# Reshaping a minibinder against a NUDIX hydrolase

A tryptophan, large, flat and aromatic, sat on a strand at the chosen site of this NUDIX hydrolase from Hyphomicrobiales. A 74-residue helical minibinder was modelled against it and the neighbouring loops and helices.

Target sequence: MAALPLRLSEAGRPELLVVTSRETRRWIVPKGWPMKGLKDHKAAAIEALEEAGVRGTMLRRAAGHYSYWRRTRTDFRLTDVVAYALKVETVLAEWKEREQREARWANLLDAADLVADPELSTLIVRLPLDAKVMKFLGWKMPG

Starting binder: SEEEKRALLEAIEEAMESVERGRHAFMEAVSRFSKGLSEGEFDILFERALEALKPFRRAFKSLVRLYMAVRAAR

Predicted structure:
């Protein structure tokens, strides 16, 4: 599962927080494996806190899915990730992985250009079309 | 007209879905061809696969921009 850490900029436009992966330093979103006894959206919130230093309100419904190539010892394996929207309310100065990762707020199109995973990129591009996520974020669509 | 607008939006959605399906099929094929590769071959395959997917990303972004423009147009 993954968290999509979202906020509205001062201009009132959606932004996504992206982080670098630890080993390859490619741009991704906070993600991890399911946690025993914990709902996936709550597990995604923990990953956002640990990897990106953000807290907020999680949308309980999944915002989407994407597959990425996970390198194994012997092959690339397509691994499906369920993504949950996080409306960020607090950005911390200190967090667990601060020294291991870069973090960057970007508008949605720039974030889509930055991320390494092709299916994550299209999920980000689609976000303005998801009325439930945009309403949750409080974004008033132009036009 | 509103009928033409609706038809355009549906066509754009279909195009977006087709791009997504083609990309996913390509990614699945790459996964299959990756079996048993050396670490060096593995890295080359991965970088080439990502490069090959850039046109899919460009097409998808264009379709979303077009969708939003049509939707906003009245």

All structures and binding changes came from computer prediction, with nothing measured at the bench. Every mutation was made in the binder, and each mutant was compared with its parent, the best design up to that point.

## 1. R23Y and E47W

Arg23, on the binder's first helix, lay against target Pro118, Glu119 and Thr122, hydrogen-bonding to the threonine. Glu47, on the second helix, grazed target Arg26. The mutant was predicted to be on par with the parent, which was retained. Tyr23 touched only Thr122 and Trp47 found no steady partner, so the arginine's hydrogen bond seemed dispensable.

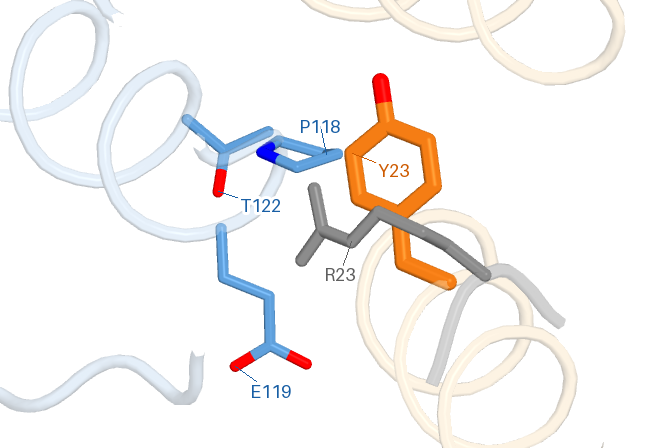
R23Y beside target Pro118, Glu119 and Thr122, with the old side chain gray, the new one orange and target residues blue. Here and below, any dashes link polar atoms that lie close in one sampled model; a bond that most other predictions lack is treated as absent in the text.

## 2. M27F, S34W and F42D

Met27 rested against target Trp69, Leu78 and Glu119, with a backbone hydrogen bond to the tryptophan. Ser34 and Phe42 both met target Asp75 and Phe76, the serine hydrogen-bonding to the latter's backbone and Phe42 also reaching target Arg71. In our screen, these mutations were predicted to weaken binding severely and were dropped. No reliable binding arrangement emerged. Added bulk or a carboxylate near Asp75 could each have been responsible.

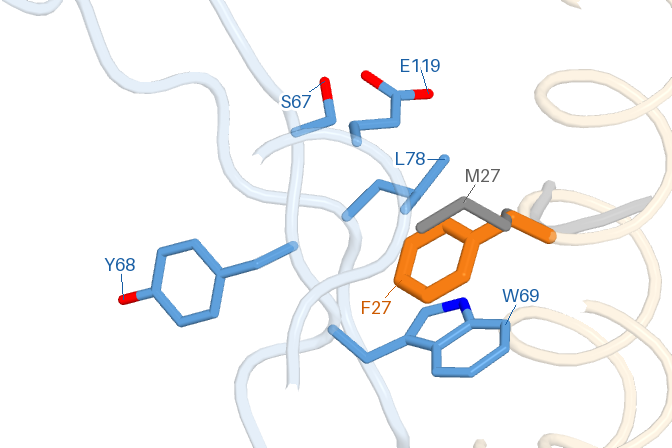
M27F, overlaid on the parent's pose, with target Ser67, Tyr68, Trp69, Leu78 and Glu119.

## 3. R23Q

This mutation replaced the arginine lying across target Pro118, Glu119 and Thr122. The predicted verdict was improved binding, and the mutant became the parent. Gln23 stayed against Pro118 and Glu119, while binder Met16 and Glu20 settled against target Arg126 and binder Met27 reached target Tyr68. A shorter, neutral side chain may have let the helix seat better, although the same Arg126 contacts had brought no gain in mutant 1.

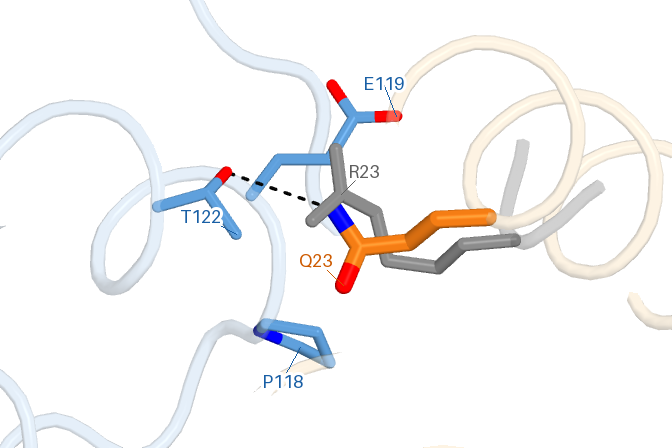
R23Q with target Pro118, Glu119 and Thr122.

## 4. E17L and K35F

Glu17 brushed target Arg126, and Lys35, in the loop between the binder's helices, leaned on target Asp75. Modelled binding matched the parent's, so neither mutation was kept. Leu17 had no lasting contact, while Phe35 covered target Thr74 and Asp75. Losses elsewhere, including packing against Arg126, may have offset this.

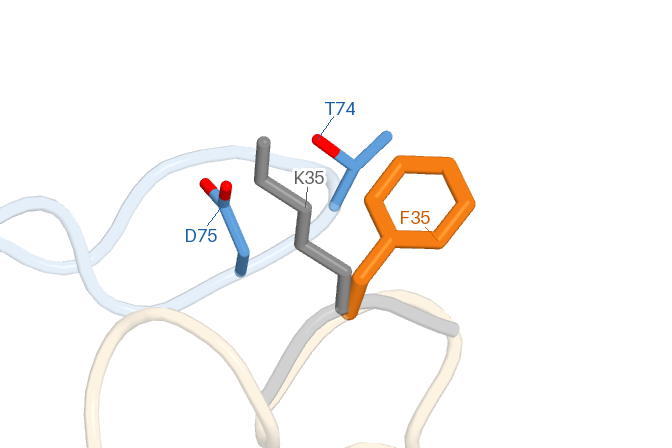
K35F with target Thr74 and Asp75.

## 5. S31E

Ser31, on the first helix, hydrogen-bonded to the backbone of target Phe76. The mutation was predicted to leave binding unchanged and was set aside. Glu31 reached target Arg77 and Leu78 and bonded to the leucine's backbone, apparently an even trade.

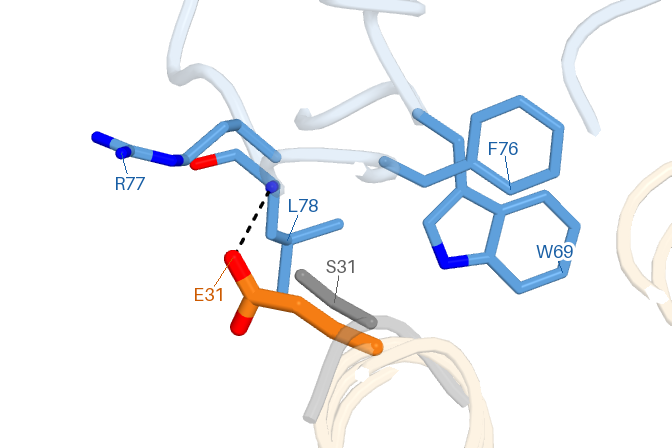
S31E with target Trp69, Phe76, Arg77 and Leu78.

## 6. G36M

Gly36, in the binder's loop, only skimmed target Thr74. The computed verdict was unchanged binding, and the parent stood. Met36 found no stable contact, so its hydrophobic side chain probably had nothing to bury against.

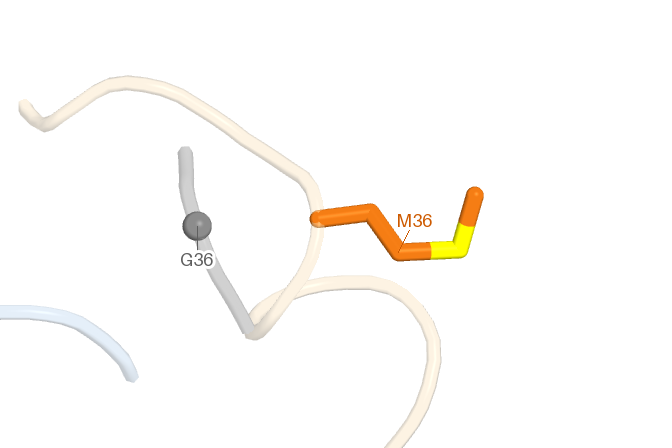
G36M, with no target residue near enough to draw.

## 7. Q23R and E28D

Gln23 touched target Pro118 and Glu119, and Glu28 touched target Leu78. This mutant was predicted to bind more loosely than the parent and was discarded. Asp28 still met Leu78. Arg23 formed a salt bridge with Glu119 and a hydrogen bond with target Thr122, but the contacts gained elsewhere in mutant 3 disappeared. That fitted a preference for glutamine despite arginine's attractive charge pairing, though E28D may have contributed.

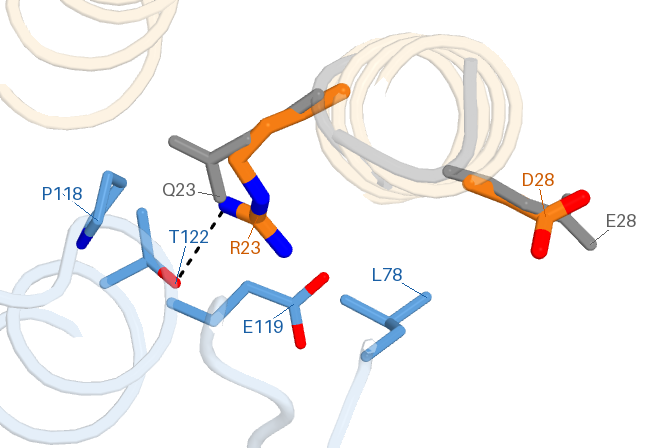
Q23R and E28D with target Leu78, Pro118, Glu119 and Thr122.

## 8. S31A, F46R and Y67K

Ser31 bonded to the backbone of target Phe76. On the second helix, Phe46 lay against target Arg26, Trp69 and Phe76, and Tyr67 against target Leu129. The screen predicted stronger binding, and all three mutations were carried forward. Ala31 made only glancing contacts, Lys67 kept Leu129, and Arg46 kept the phenylalanine's partners. Arginine can stack on aromatic rings, but here it also approached the like charge of Arg26, and binder Asp43 and Glu47 lost their salt bridges. The contacts did not explain the gain.

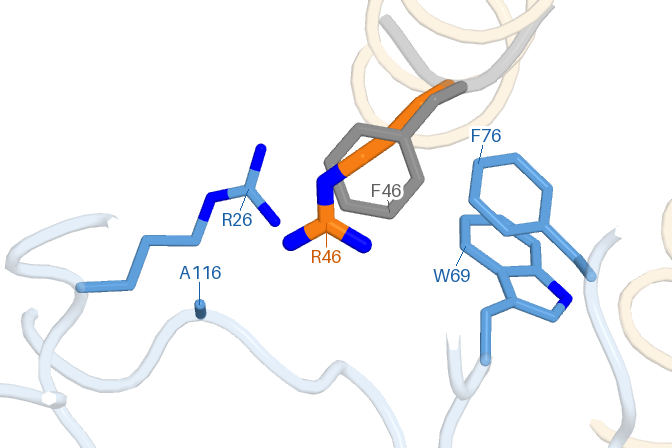
F46R with target Arg26, Trp69, Phe76 and Ala116.

## 9. E20Q, Q23N and M27N

Glu20 formed a salt bridge with target Arg126, Gln23 now hydrogen-bonded to target Thr122, and Met27 nestled among target Tyr68, Trp69, Leu78, Pro118 and Glu119. The predicted verdict was greatly reduced binding, and the mutant was dropped. It could not be placed confidently on the target. A short polar asparagine plausibly filled the methionine's largely hydrophobic niche poorly, but the other mutations could also have mattered.

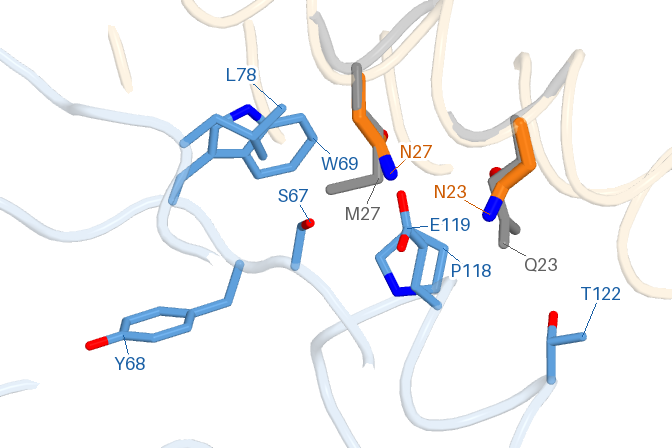
M27N and Q23N with target Ser67, Tyr68, Trp69, Leu78, Pro118, Glu119 and Thr122.

## 10. F60I

Phe60, on the second helix, spanned target Thr122, Val125 and Arg126. Predicted binding stayed level, leaving the parent in place. Ile60 touched only Thr122, which binder Glu20 now also met. The ring's wider reach appeared unnecessary.

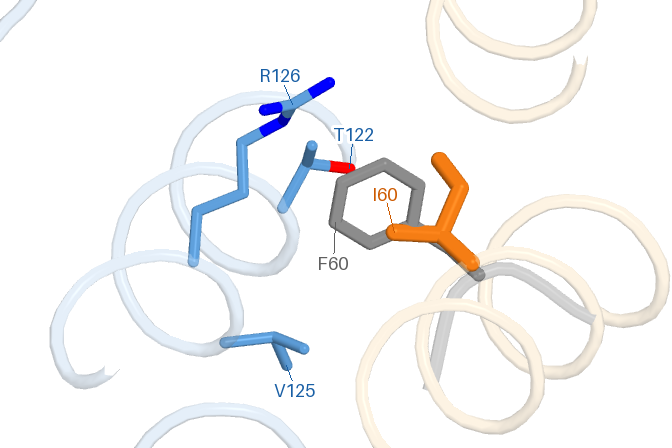
F60I with target Thr122, Val125 and Arg126.

## 11. R65I

Arg65, farther along that helix, just reached target Leu109. The mutation was predicted to make no real difference and was not adopted. Binder Lys61 moved against Leu109, but Ile65 remained marginal, perhaps too distant to benefit from a hydrophobic partner.

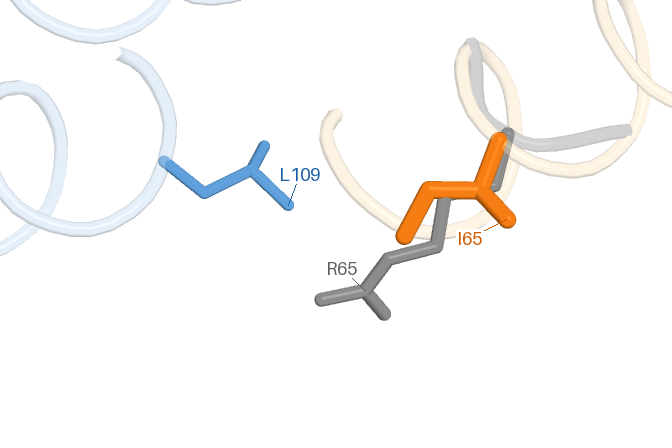
R65I with target Leu109.

## 12. M27F, V30R and R46M

Met27, Val30 and Arg46 all bordered target Trp69, with Arg46 also touching target Arg26 and Phe76. The computed verdict was a large loss of binding, so the parent stayed. All three replacements still touched Trp69, but position 27 lost its backbone hydrogen bond, and binder Ala49 and Leu50 came away from the ring. A rigid phenylalanine and long arginine may have crowded the tryptophan. M27F also featured in mutant 2, but was never tested alone.

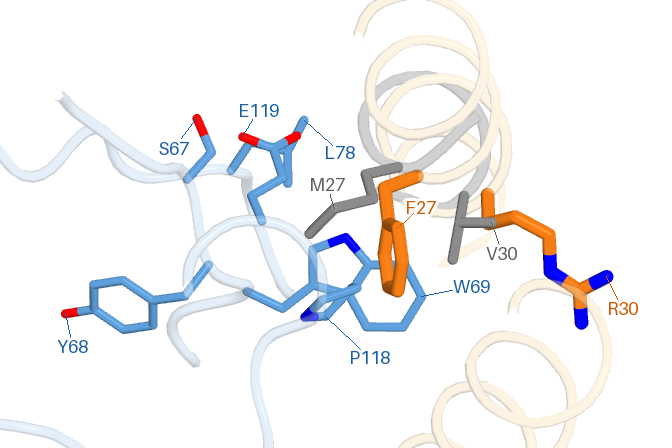
M27F and V30R with target Ser67, Tyr68, Trp69, Leu78, Pro118 and Glu119.

## 13. E39G and F42L

Early in the second helix, Glu39 grazed target Arg71, while Phe42 contacted that arginine and target Asp75 and Phe76. The mutant was predicted to bind more tightly and became the parent. Gly39 hydrogen-bonded to Arg71 through its backbone, and Leu42 added target Thr74 to the old partners. Binder Asp43 regained its salt bridge to Arg71, and binder Leu45 met Phe76. Together, the smaller residues may have let the target's loop fit more closely.

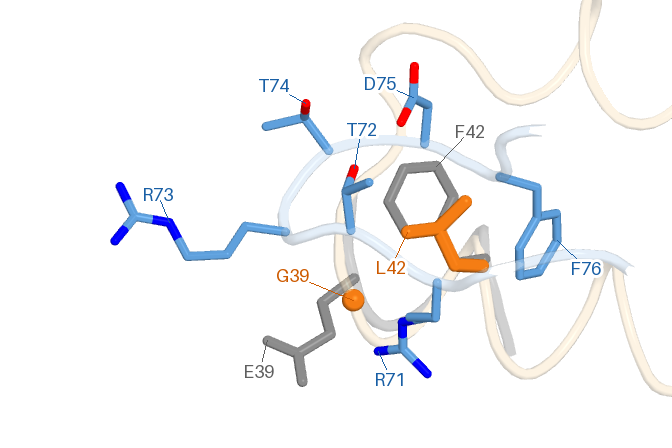
F42L and E39G with target Arg71, Thr72, Arg73, Thr74, Asp75 and Phe76.

## 14. V64A

Val64 sat against target Val125 and Leu129. The screen predicted unchanged binding, and the parent was retained. Ala64 hardly reached either, but binder Lys61 and Arg65 gained contact with target Leu109, possibly compensating.

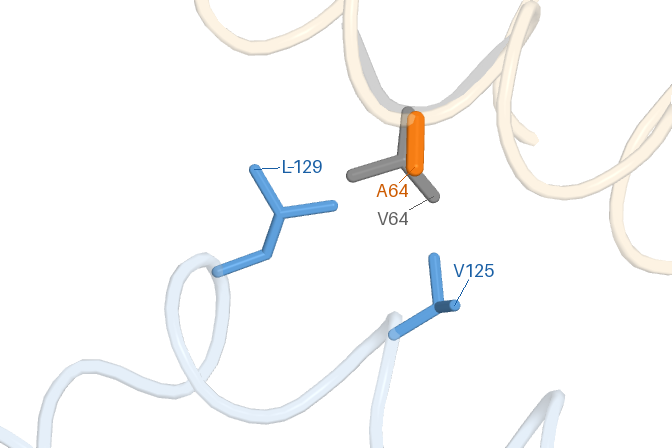
V64A with target Val125 and Leu129.

## 15. F60I

In the current parent, Phe60 still covered target Thr122, Val125 and Arg126. The predicted verdict was again unchanged binding, and valine, phenylalanine and the rest of the parent stayed as they were. Ile60 kept only Thr122, and binder Glu20 shifted its packing from Arg126 to that threonine, apparently an even exchange.

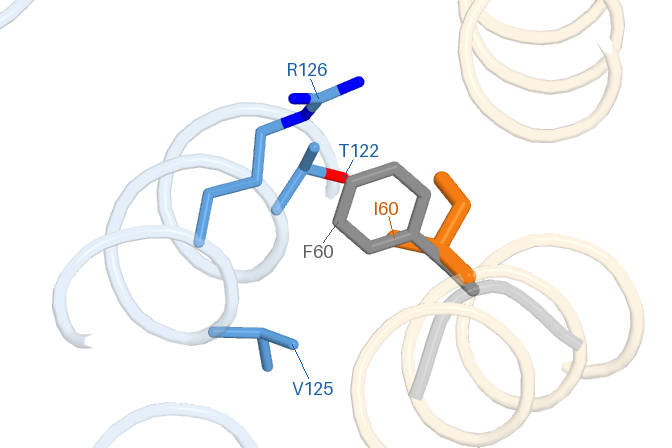
F60I in the current parent, with target Thr122, Val125 and Arg126.

## 16. K35Q, L45S and A49G

Lys35 brushed target Thr74 and Asp75, Leu45 rested on target Phe76, and Ala49 on target Trp69. The mutant was predicted to be weaker than the parent and was discarded. Gln35 met Asp75, but Ser45 and Gly49 scarcely reached their aromatic partners. Lost hydrophobic cover was a plausible cause, as was glycine's tendency to loosen a helix midway along it.

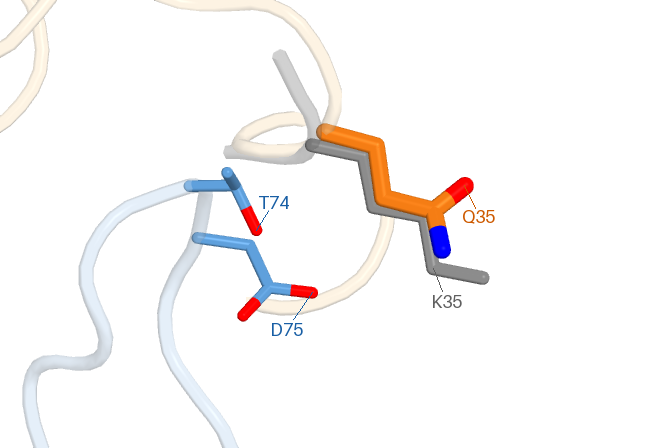
K35Q with target Thr74 and Asp75.

## 17. F60I, V64A and R65I

Phe60 spanned target Thr122, Val125 and Arg126, Val64 touched target Val125 and Leu129, and Arg65 skimmed target Leu109. Together, the mutations were predicted to strengthen binding, and they were kept. Ile60 met Thr122, Ala64 met Val125, and Ile65 now rested on Leu109. The binder's own Arg71 gained a hydrogen bond to the backbone of Leu129. Each mutation had been neutral alone, although R65I was tested in an earlier parent. Trimming positions 60 and 64 may have let the helix approach enough for Ile65 to engage.

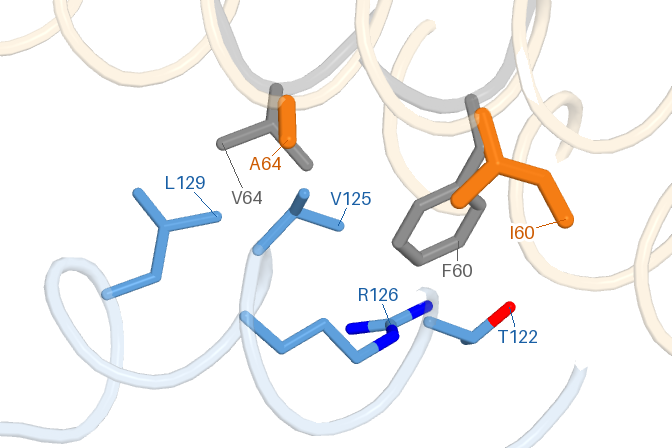
F60I and V64A with target Thr122, Val125, Arg126 and Leu129.

## What this target wants from a binder

Mutant 17 was the best design overall, with a confidently modelled interface and predicted binding far stronger than at the start. It carried R23Q, S31A, E39G, F42L, F46R, F60I, V64A, R65I and Y67K.

Final binder: SEEEKRALLEAIEEAMESVERGQHAFMEAVARFSKGLSGGELDILRERALEALKPFRRAIKSLAILKMAVRAAR

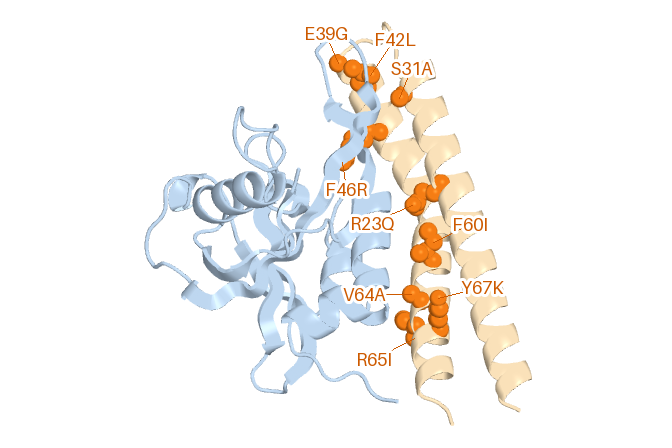
The final complex, with the target pale blue, the binder pale orange and side chains that differ from the start as orange spheres.

The predictions favored close, largely nonpolar cover for target Trp69 and Phe76, supplied by the binder's flexible Met27 and its Val30, Leu42, Leu45, Ala49 and Leu50, with Arg46 alongside. They favored neutral glutamine at binder position 23, beside target Pro118 and Thr122, and glycine at 39 paired with leucine at 42 against the target's loop. Facing target Thr122, Val125 and Leu109, they preferred the aliphatic combination of binder Ile60, Ala64 and Ile65. Salt bridges from binder Glu20, Asp43 and Lys61 to target Arg126, Arg71 and Asp113, respectively, were present in the final model, though none was tested in isolation.

The predictions disfavored mutants that replaced Met27, stripped the side chains at 45 and 49, or put aspartate at 42, always in combination with other mutations. Large hydrophobic residues at the peripheral binder positions 17, 35, 36 and 47 offered no predicted benefit.